A surface that mixes acidic loops, an exposed β-strand and a partly nonpolar helix asks a binder to handle charge, backbone hydrogen bonding and hydrophobic packing at once. Such is the site on this target, a HicB-like antitoxin domain-containing protein from Exiguobacterium. All structures and effects described here come from computation, and none from experiment.

Target sequence: MQKFKYYAVITPDLEDGGFLVRFPDLENVYTEGETLLESVKHAEEVLESMLEVMIDYNDEFSPPSPVSEITIAEGESLVAVEVNVTPKGTTGDFRR

Starting antibody Fv: VH: QVHLVQSGAEVKKPGASVKVSCKASGYTFTDGYLHWVRQAPGQRLEWMGWINLKNGNTRYSQKFQDRVTITRDTSASTAYMELSSLRSEDTAVYYCALEYFDPGGRLKVIWGQGTMVTVSS VL: DIVMTQSPDSLAVSLGERATINCKSSQNLSKSLAALIPLAWYQQKPGQPPKLLFYWASRRQSGVPDRFSGSGSGTDFTLTISSLQAEDVAVYYCHQQYYNVMTFGGGTKVEIK

Modelled complex:
């Protein structure tokens, strides 16, 4: 089991309502929610599932940026997201 | 409005290198991805790689990783693609494409006009 | 790499009729129920750069006419033009951007019959 912590940026959808979630350090990891709290929950789910996939495929991914390097626009929220990931290979059978 | 203007057409000999520039106006290189995509005459679009504008990290298509270098100059809002060891098969239109989120959280992809690179002896 | 397969390669449709373009990925693009699907559709007219129509499979880009729709999940995706207009003659590409693997389909040329 390995702990990961990344910052997510949550942006209100001014046209359709709800919130969009992106991870500045992880390309193509996106989710959404109807409320801010739901968006944080979905951010945890998508972060865990995508890290599991990248680790299982032995793919490279950027380390988390310190909070001082992350820029957000007016109205956006910055949230720390922490997940635990247990890669399949950590049980002694590592797959590529 | 965000616009991308690419450098002009180039004619090169086999074995040479080409460096194509892509200048953005109306966008500051602090977030988003800048992609390079080529299209040989009559052929499909072919992704070459991207650069993360926040941190400078790059990813290249396996086909091009030995010959392509993508860079950025944040102060000039300009990205570059350099392709080395050119062959006649590299004759194509080369596009840059900027992927970013607008203030309303909408994904945008803006394309440059394209740069024709012709490789012939 | 994820392979994107479009069908048909070309399609001739009468004005006002429905055009349907299919795209199939070699891997499931919907691995997380919360994740937005990294599938896009582009239109390219002769001599022009591509234009984004849809992202996240079905999210319409602003300025795209209502006659266009994008749908699908998993491995199977569809772009539909409900009533073909003359200005819709173009090549259409699907594009996937699943973590660090980015590929275009082979394109579907749409013509007036």
């Amino acid at each position: 089991m390995q702990k990961f912590k990344y910052y997510a940026v949550i942006t209100p959808d001014l046209e359709d309502g709800g919130f969009l979630v992106r991870f500045p350090d992880l390309e193509n990891v996106y989710t959404e929610g109807e409320t801010l709290l739901e968006s944080v929950k979905h951010a945890e789910e998508v972060l865990e599932s995508m890290l599991e996939v990248m680790i299982d495929y032995n793919d490279e991914f950027s380390p988390p940026s310190p909070v001082s390097e992350i820029t957000i626009a007016e109205g956006e929220s910055l949230v720390a997201v922490e997940v635990n990931v247990t890669p399949k290979g950590t049980t002694g059978d590592f797959r590529r | 409005q965000v616009h991308l203007v690419q450098s002009g057409a180039e004619v090169k000999k086999p074995g040479a290198s080409v460096k194509v520039s892509c200048k953005a106006s109306g966008y500051t290189f602090t977030d988003g991805y800048l992609h390079w995509v080529r299209q040989a005459p009559g052929q499909r679009l072919e992704w070459m790689g991207w650069i993360n504008l926040k941190n400078g990290n790059t990813r290249y298509s396996q086909k091009f990783q030995d010959r392509v270098t993508i860079t950025r100059d944040t102060s000039a809002s300009t990205a570059y693609m350099e392709l080395s060891s050119l062959r006649s098969e590299d004759t194509a239109v080369y596009y840059c494409a900027l992927e970013y989120f607008d203030p309303g959280g909408r994904l945008k992809v803006i394309w440059g006009q394209g740069t024709m690179v012709t490789v012939s002896s | 790499d994820i392979v994107m397969t479009q069908s048909p390669d070309s399609l001739a449709v009468s004005l006002g009729e429905r055009a349907t373009i299919n795209c199939k990925s070699s891997q499931n693009l919907s691995k997380s129920l919360a994740a937005l699907i990294p599938l896009a559709w582009y239109q390219q007219k002769p001599g022009q750069p591509p234009k984004l129509l849809f992202y996240w499979a079905s999210r319409r880009q602003s300025g795209v006419p209502d006659r266009f729709s994008g749908s699908g999940s998993g491995t199977d995706f569809t772009l539909t033009i409900s009533s073909l207009q003359a200005e819709d003659v173009a090549v259409y590409y699907c594009h996937q951007q699943y973590y660090n693997v980015m590929t275009f389909g082979g394109g579907t040329k749409v013509e007036i019959k």

Numbering runs sequentially along each chain. Antibody residues are marked VH or VL, and unmarked residues belong to the target. Each mutant is built on and compared with the working design, the best one so far.

## Mutant 1

VH Gly105, in CDR-H3, only grazes Thr11 and Leu20. Is VH Gly105→Arg predicted to strengthen or weaken binding?

Result: Neither; predicted binding stays about the same, and the mutation is not kept. The arginine packs on Leu20 and Arg22 and forms a salt bridge with Glu76, but the pose shifts and VL Ala34 and VL Leu36 lose their backbone hydrogen bonds. These losses, with repulsion from Arg22, may cancel the gains.

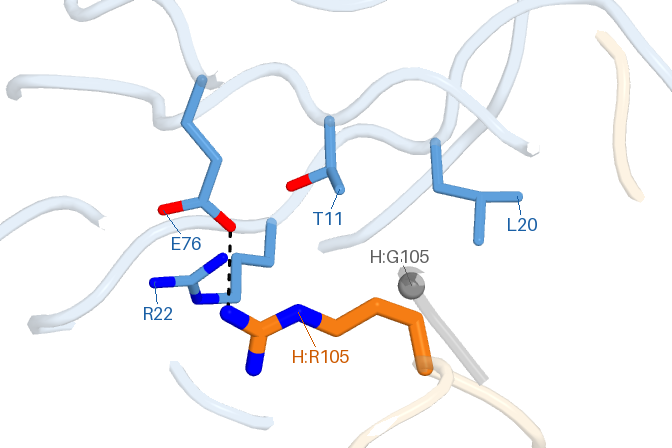
VH Gly105→Arg near Thr11, Leu20, Arg22 and Glu76, with the old side chain gray, the new one orange and target residues blue. Here and below, any dashes link polar atoms that lie close in one sampled model; the text counts only contacts that most of the models share.

## Mutant 2

VL Tyr98, in CDR-L3, rests on Met50 of the helix. Is VL Tyr98→Glu expected to increase affinity?

Result: No; a decrease is expected, and no reliable pose emerges. A carboxylate is probably costly to bury beside methionine, especially on an acidic target.

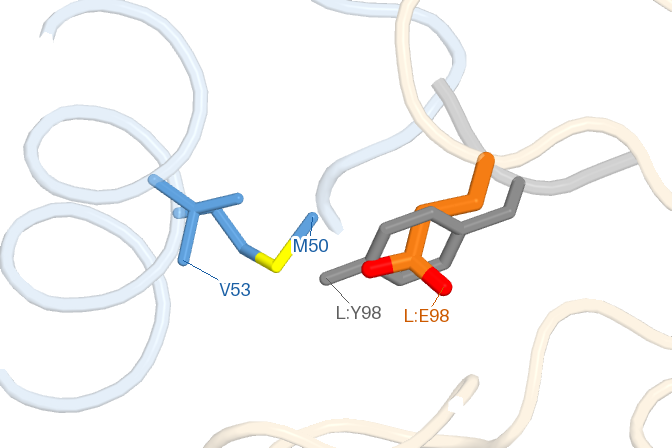
VL Tyr98→Glu beside Met50 and Val53.

## Mutant 3

Would VL Tyr98→Met, replacing the same ring on Met50, make binding worse or better?

Result: Neither, by prediction, so tyrosine stays. The methionine finds no lasting contact. Since losing the ring costs little, the trouble with glutamate was probably its charge.

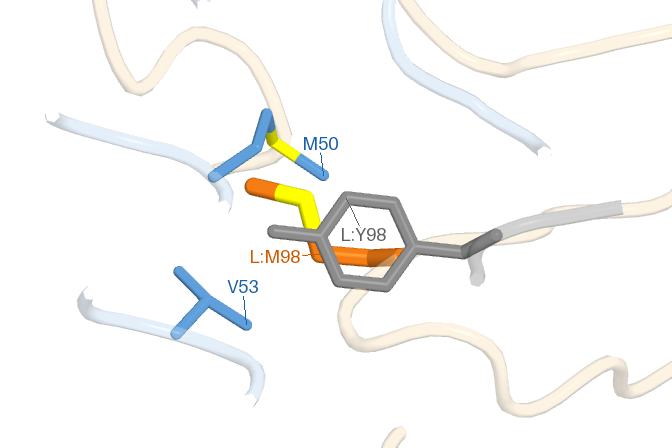
VL Tyr98→Met beside Met50 and Val53.

## Mutant 4

VH Gly104 brushes Thr11, Pro12 and Asp13, and VL Leu33 has no regular partner. VL Arg59 forms a salt bridge with Glu32, while VL Asn100 lies loosely against Glu27, Asn28, Asp59 and Glu60. What does VH Gly104→Pro / VL Leu33→Phe / VL Arg59→Leu / VL Asn100→Asp do to affinity?

Result: It greatly reduces predicted affinity, leaving no dependable pose. Removing a salt bridge and placing aspartate among acids are plausible causes, though neither is tested alone.

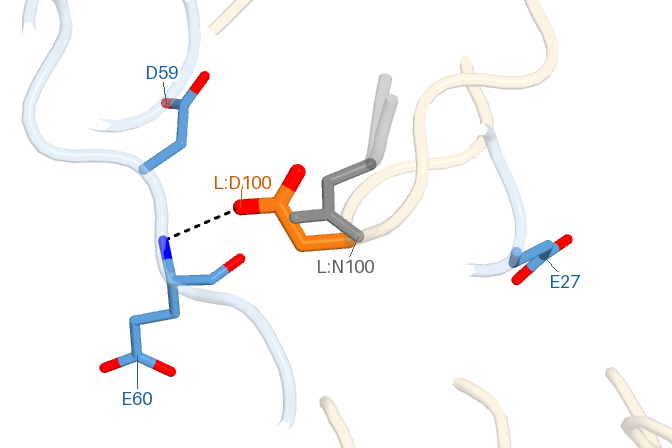
VL Asn100→Asp near Glu27, Asp59 and Glu60.

## Mutant 5

VH Phe101 packs on Arg22 and Tyr30, and VH Gly104 skims Thr11 through Asp13. In CDR-L1, VL Ser32 lightly meets Glu45, Val46 and Ser49, and VL Leu33 holds nothing steadily. Is VH Phe101→Lys / VH Gly104→Asn / VL Ser32→Lys / VL Leu33→Arg a gain or a loss?

Result: A large predicted loss, with no credible pose. Positive charge evidently does not help everywhere on an acidic target. One suspect is VH Lys101, which replaces a packed ring with a cation beside Arg22.

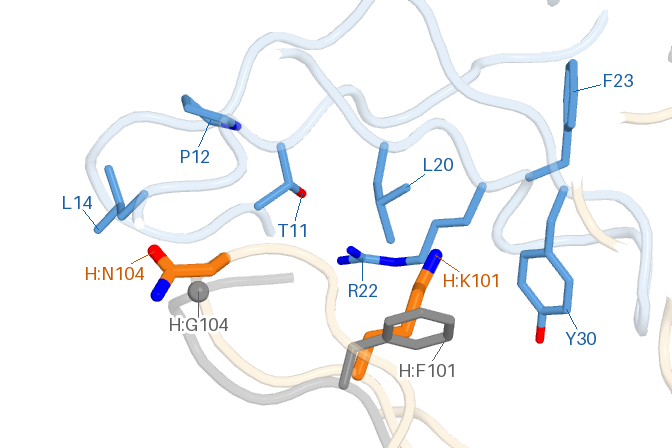
VH Phe101→Lys / VH Gly104→Asn, overlaid on the working design's pose near Thr11, Pro12, Leu20, Arg22 and Tyr30.

## Mutant 6

VL Tyr99, in CDR-L3, lies against Val53, Met54, Tyr57 and Asp59. Is VL Tyr99→Phe predicted to strengthen or weaken binding?

Result: It is predicted to strengthen it, and this becomes the working design. The ring still packs on Val53 and Tyr57, while VL Tyr98 gains a backbone hydrogen bond to Asn28 and VL Gln97 loses contacts there. Shedding the hydroxyl may suit this largely nonpolar patch, although the contacts alone do not explain the gain.

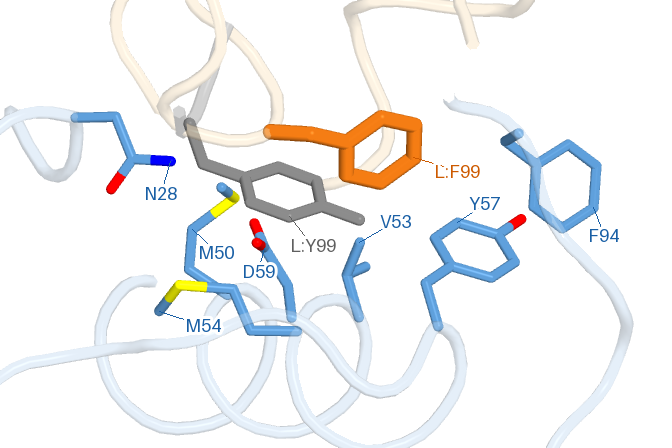
VL Tyr99→Phe near Val53, Met54, Tyr57 and Asp59.

## Mutant 7

VH Arg59 forms a salt bridge with the target's Asp59, and VH Phe101 sits on Arg22 and Tyr30. VL Leu36 pairs backbone to backbone with Tyr30 and packs along Tyr30, Thr31 and Glu32. VL Tyr98 touches Asn28, Met50 and Val53. Is VH Arg59→Ser / VH Phe101→Leu / VL Leu36→Pro / VL Tyr98→Phe expected to increase affinity?

Result: No; a large decrease is expected, and the pose is uncertain. Proline lacks an amide hydrogen and could disrupt the strand pairing, but the lost salt bridge or the other mutations may share the blame.

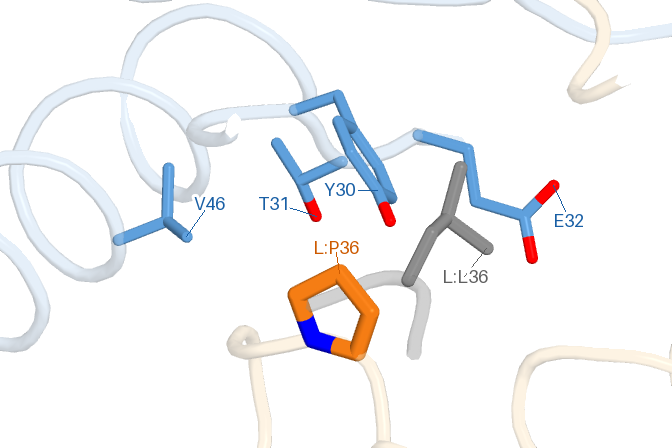
VL Leu36→Pro beside Tyr30, Thr31, Glu32 and Val46.

## Mutant 8

Would VL Leu36→Tyr alone, at that same contact with the Tyr30 to Glu32 strand, make binding worse or better?

Result: Much worse, by prediction, and no trustworthy pose is found. Tyrosine can still make backbone hydrogen bonds, so the likely problem is a ring too bulky to let the backbones meet.

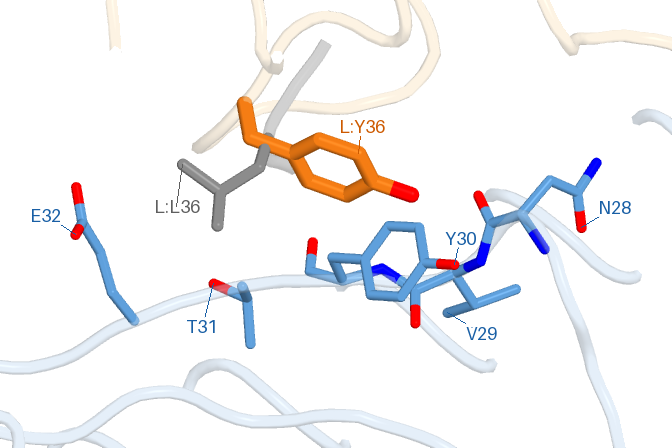
VL Leu36→Tyr, overlaid on the working design's pose beside Asn28 through Glu32.

## Mutant 9

VH Tyr33, in CDR-H1, packs against Glu27. What does VH Tyr33→Asp do to affinity?

Result: It sharply reduces predicted affinity, and the complex has no convincing pose. The mutation removes a packing surface and probably sets one carboxylate against another.

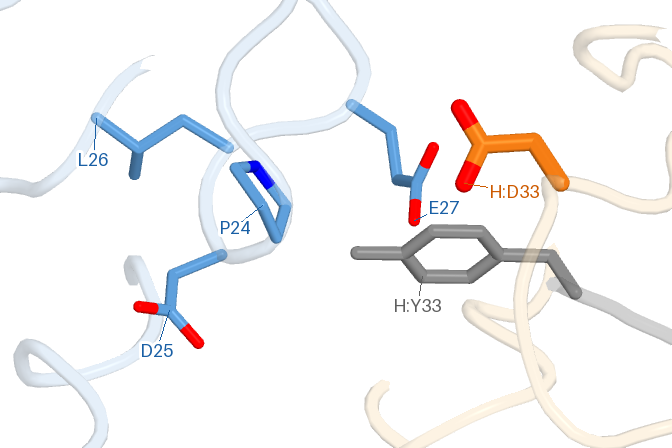
VH Tyr33→Asp beside Pro24, Asp25, Leu26 and Glu27.

## Mutant 10

VH Gly105 grazes Thr11, Leu20 and Arg22, while VL Lys31 and VL Leu33 have no stable contacts. VL Tyr98 packs on Met50 and Val53, with its backbone bonded to Asn28. Is VH Gly105→Ala / VL Lys31→Leu / VL Leu33→His / VL Tyr98→Phe a gain or a loss?

Result: A predicted gain, and all four mutations enter the working design. VH Ala105 packs on Thr11 and Leu20, VL Leu31 on Ser49 and Met50, and the VL His33 backbone bonds to Glu45. VL Phe98 has no consistent contact. Nearby, VH Phe101 reaches Leu20 and VL Ser32 engages Glu45. Added nonpolar packing may explain the gain, but no single mutation can claim it.

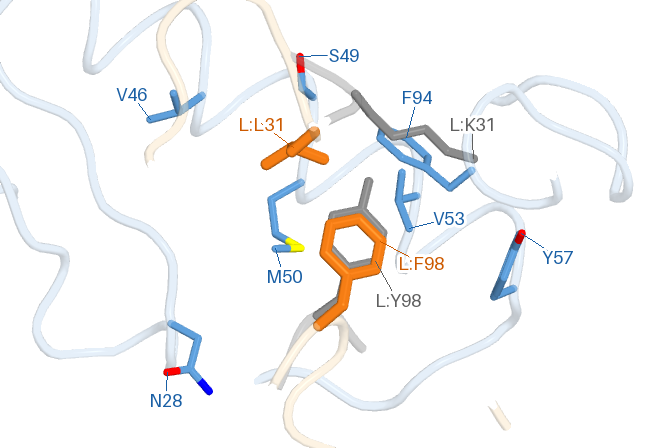
VL Lys31→Leu / VL Tyr98→Phe near Asn28, Ser49, Met50, Val53 and Tyr57.

## Mutant 11

VL Ser32 now packs on Glu45 and hydrogen-bonds to it. Is VL Ser32→Ala predicted to strengthen or weaken binding?

Result: It is predicted to strengthen it, and alanine joins the working design. VL Ala32 settles on Ser49 and Met50, VL Leu31 moves from there to Tyr57, and the VL His33 backbone switches from Glu45 to Ser49. VH Ala105 also reaches Asp13. Giving up the hydrogen bond seems to let CDR-L1 slide toward the helix's nonpolar part.

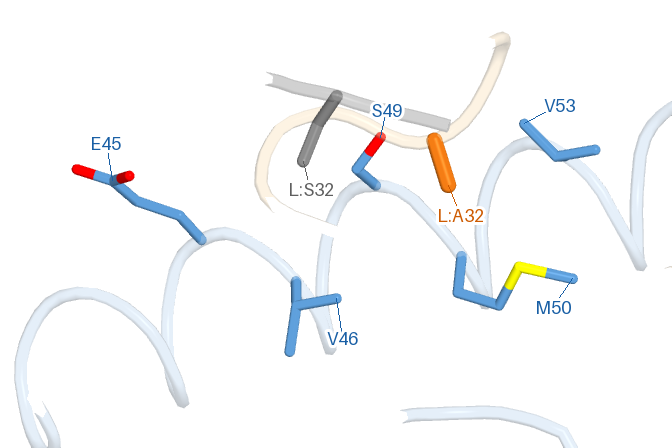
VL Ser32→Ala near Glu45, Val46, Ser49, Met50 and Val53.

## Mutant 12

VL Asn100, in CDR-L3, packs on Glu27 and Asn28. Is VL Asn100→Tyr expected to increase affinity?

Result: No; a decrease is expected. The tyrosine reaches Met54 and hydrogen-bonds to Asp59, but VL Leu31 leaves Tyr57 and displaces VL Ala32 from Ser49 and Met50. The larger side chain may disturb the neighboring loop's fit.

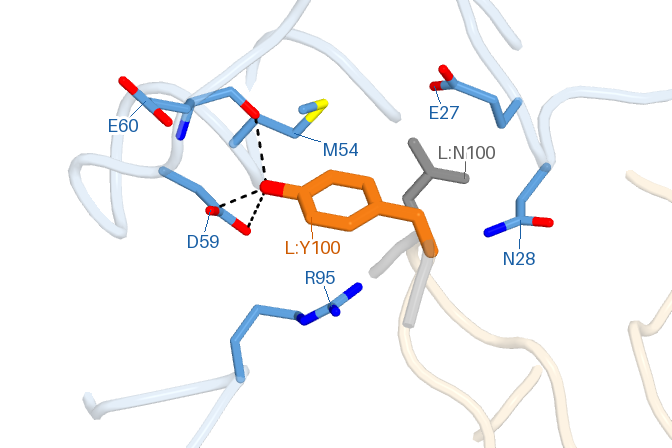
VL Asn100→Tyr near Glu27, Asn28, Met54, Asp59 and Glu60.

## Mutant 13

VH Pro103 brushes Thr11 and Pro12, and VL Gln27 brushes Tyr57. VL Leu31 packs on Val53 and Tyr57, and VL Trp56, in CDR-L2, covers Leu20 and Tyr30. Would VH Pro103→Ser / VL Gln27→Ile / VL Leu31→Met / VL Trp56→Val make binding worse or better?

Result: Far worse, by prediction. The pose shifts, VL Val56 keeps only Tyr30, and the other new residues hold no steady contact. VH Phe101 also leaves Leu20. Uncovering Leu20 and loosening the hold on the helix could both contribute.

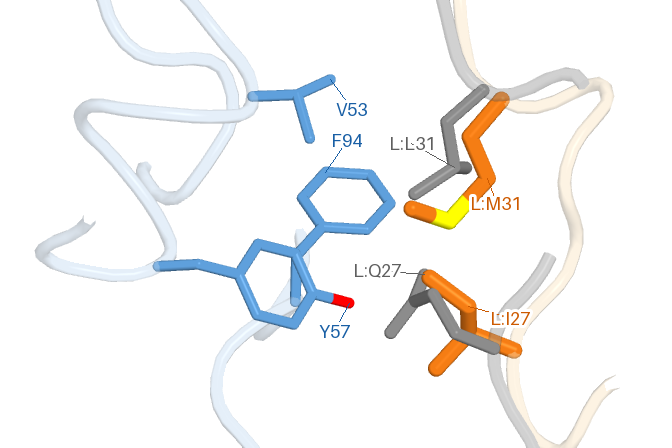
VL Leu31→Met / VL Gln27→Ile near Val53, Tyr57 and Phe94.

## Mutant 14

VL Ala34 bonds through its backbone to Thr31 and touches Val46. VL Phe98 now packs on Met50 and Val53, VL Phe99 on Val53, Met54, Tyr57 and Asp59, and VL Asn100 on Glu27 and Asn28. What does VL Ala34→Leu / VL Phe98→Leu / VL Phe99→Tyr / VL Asn100→Tyr do to affinity?

Result: It reduces predicted affinity. VL Leu34 adds His42 and Glu45, and VL Tyr100 bonds to the Asp25 backbone and spreads to Leu26, Glu60 and Phe61. However, VL Leu98 trades helix packing for a backbone bond to Asn28, and VL Tyr99 loses Met54. The decline fits the earlier single-mutation results at VL 99 and 100, despite the added contacts.

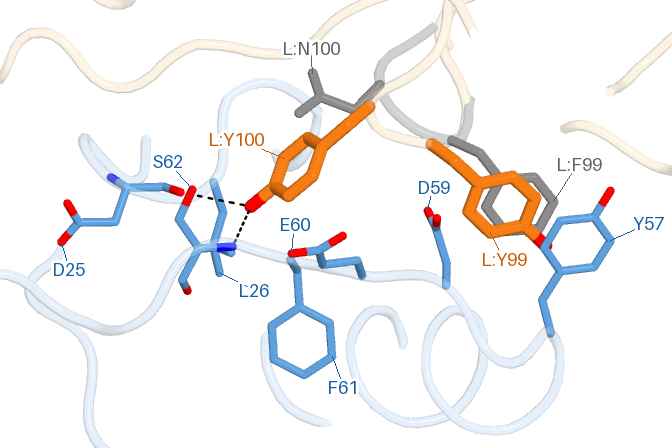
VL Asn100→Tyr / VL Phe99→Tyr near Asp25, Leu26, Tyr57, Asp59, Glu60 and Phe61.

## Mutant 15

VL Leu31 lies on Val53 and Tyr57. Is VL Leu31→Thr a gain or a loss?

Result: A predicted loss. Threonine only skims Ser49, Met50 and Val53, VL Ala32 slips back to Glu45, and VL His33 loses its bond to Ser49. A short, polar side chain probably cannot anchor the loop on this patch.

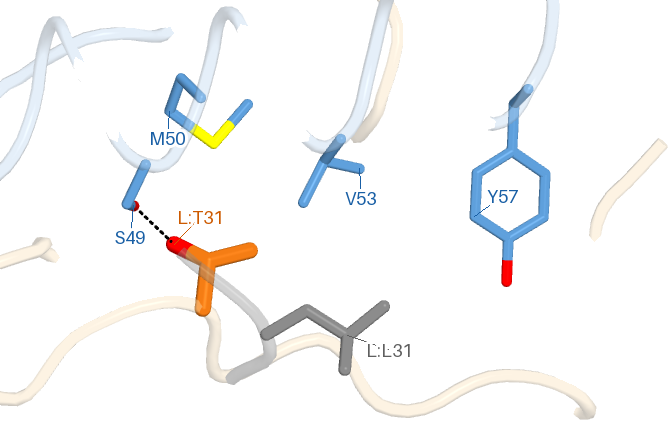
VL Leu31→Thr near Ser49, Met50, Val53 and Tyr57.

## Mutant 16

VH Asp31 forms a salt bridge with Arg22, and the VL His33 backbone bonds to Ser49. VL Leu36 pairs with the strand at Tyr30, and VL Phe99 covers Val53, Met54, Tyr57 and Asp59. Is VH Asp31→Thr / VL His33→Thr / VL Leu36→Trp / VL Phe99→Asn predicted to strengthen or weaken binding?

Result: It is predicted to weaken it greatly, and the pose shifts. VH Thr31 loses the salt bridge, VL Thr33 moves to His42 and Glu45, and VL Asn99 retains only Tyr57. VL Trp36 still bonds to the Tyr30 backbone but extends to Val46 and Met50. Its bulk may be a problem, as with tyrosine, though the causes cannot be separated.

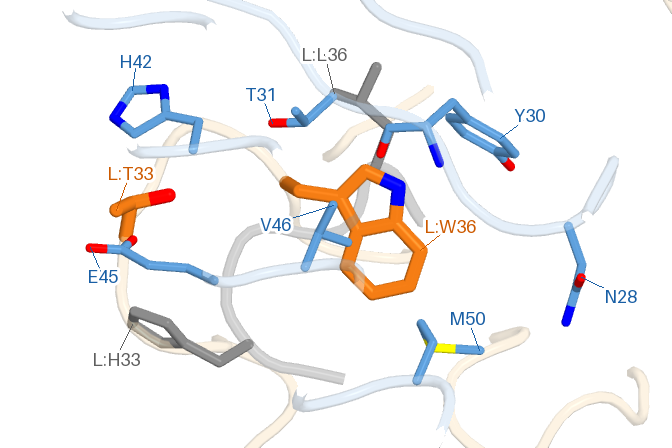
VL Leu36→Trp / VL His33→Thr near Tyr30, Thr31, His42, Glu45, Val46 and Met50.

## Mutant 17

VH Arg106, in CDR-H3, forms salt bridges with Asp13, Glu15 and Asp16. Is VH Arg106→Gln expected to increase affinity?

Result: No; a decrease is expected. Glutamine keeps only a hydrogen bond to Asp13, and CDR-L1 loses contacts with the helix. A neutral amide probably cannot replace a positive charge in this acidic cluster.

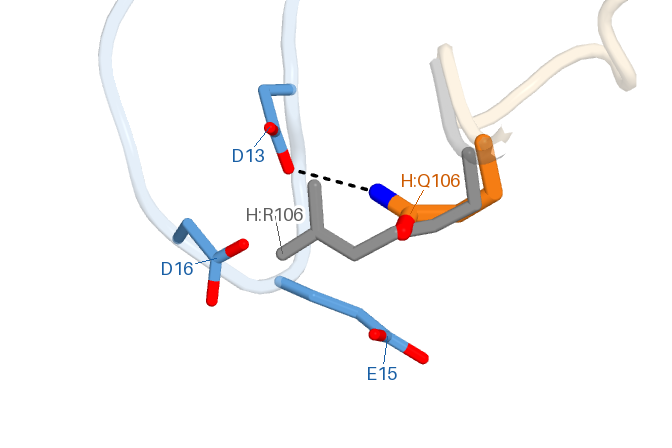
VH Arg106→Gln beside Asp13, Glu15 and Asp16.

## What the target asks of a binder

The best design is mutant 11, carrying VH Gly105→Ala / VL Lys31→Leu / VL Ser32→Ala / VL Leu33→His / VL Tyr98→Phe / VL Tyr99→Phe. It is predicted to bind far better than the starting design, with moderate confidence in the modelled interface.

Final sequence: VH: QVHLVQSGAEVKKPGASVKVSCKASGYTFTDGYLHWVRQAPGQRLEWMGWINLKNGNTRYSQKFQDRVTITRDTSASTAYMELSSLRSEDTAVYYCALEYFDPGARLKVIWGQGTMVTVSS VL: DIVMTQSPDSLAVSLGERATINCKSSQNLSLAHAALIPLAWYQQKPGQPPKLLFYWASRRQSGVPDRFSGSGSGTDFTLTISSLQAEDVAVYYCHQQFFNVMTFGGGTKVEIK

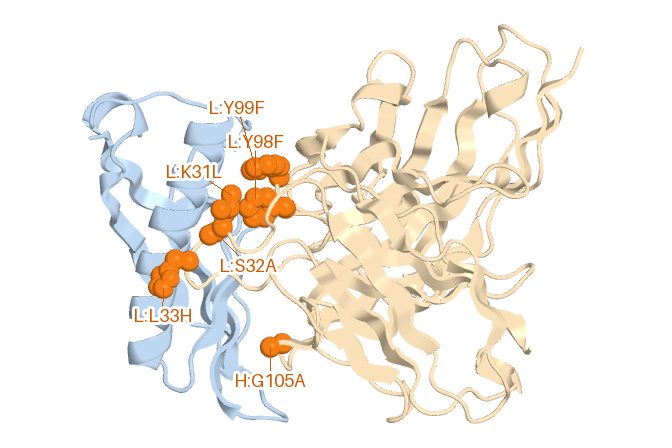
The final complex, with the target pale blue, the binder pale orange and side chains that differ from the start as orange spheres.

Along the helix from Ser49 to Tyr57, the predictions favor nonpolar side chains: leucine at VL 31, a small alanine at VL 32 and phenylalanine at VL 99. VL 98 tolerates methionine but not glutamate. At the Tyr30 strand, they favor leucine at VL 36, with backbone hydrogen bonds from it and VL Ala34. VH Phe101 and VL Trp56 cover Leu20 and Tyr30, and VH Ala105 fits alongside, though none of these three is tested alone.

Charge is favored where it has a partner, most clearly VH Arg106 at the Asp13 to Asp16 loop. The best design also pairs VH Asp31 with Arg22, VH Arg59 with Asp59 and VL Arg59 with Glu32. Beside Glu27, the predictions favor tyrosine at VH 33 and a compact asparagine at VL 100. They argue against acids facing Glu27 or Met50, a short polar residue at VL 31, and bulky rings at VL 36 or VL 100.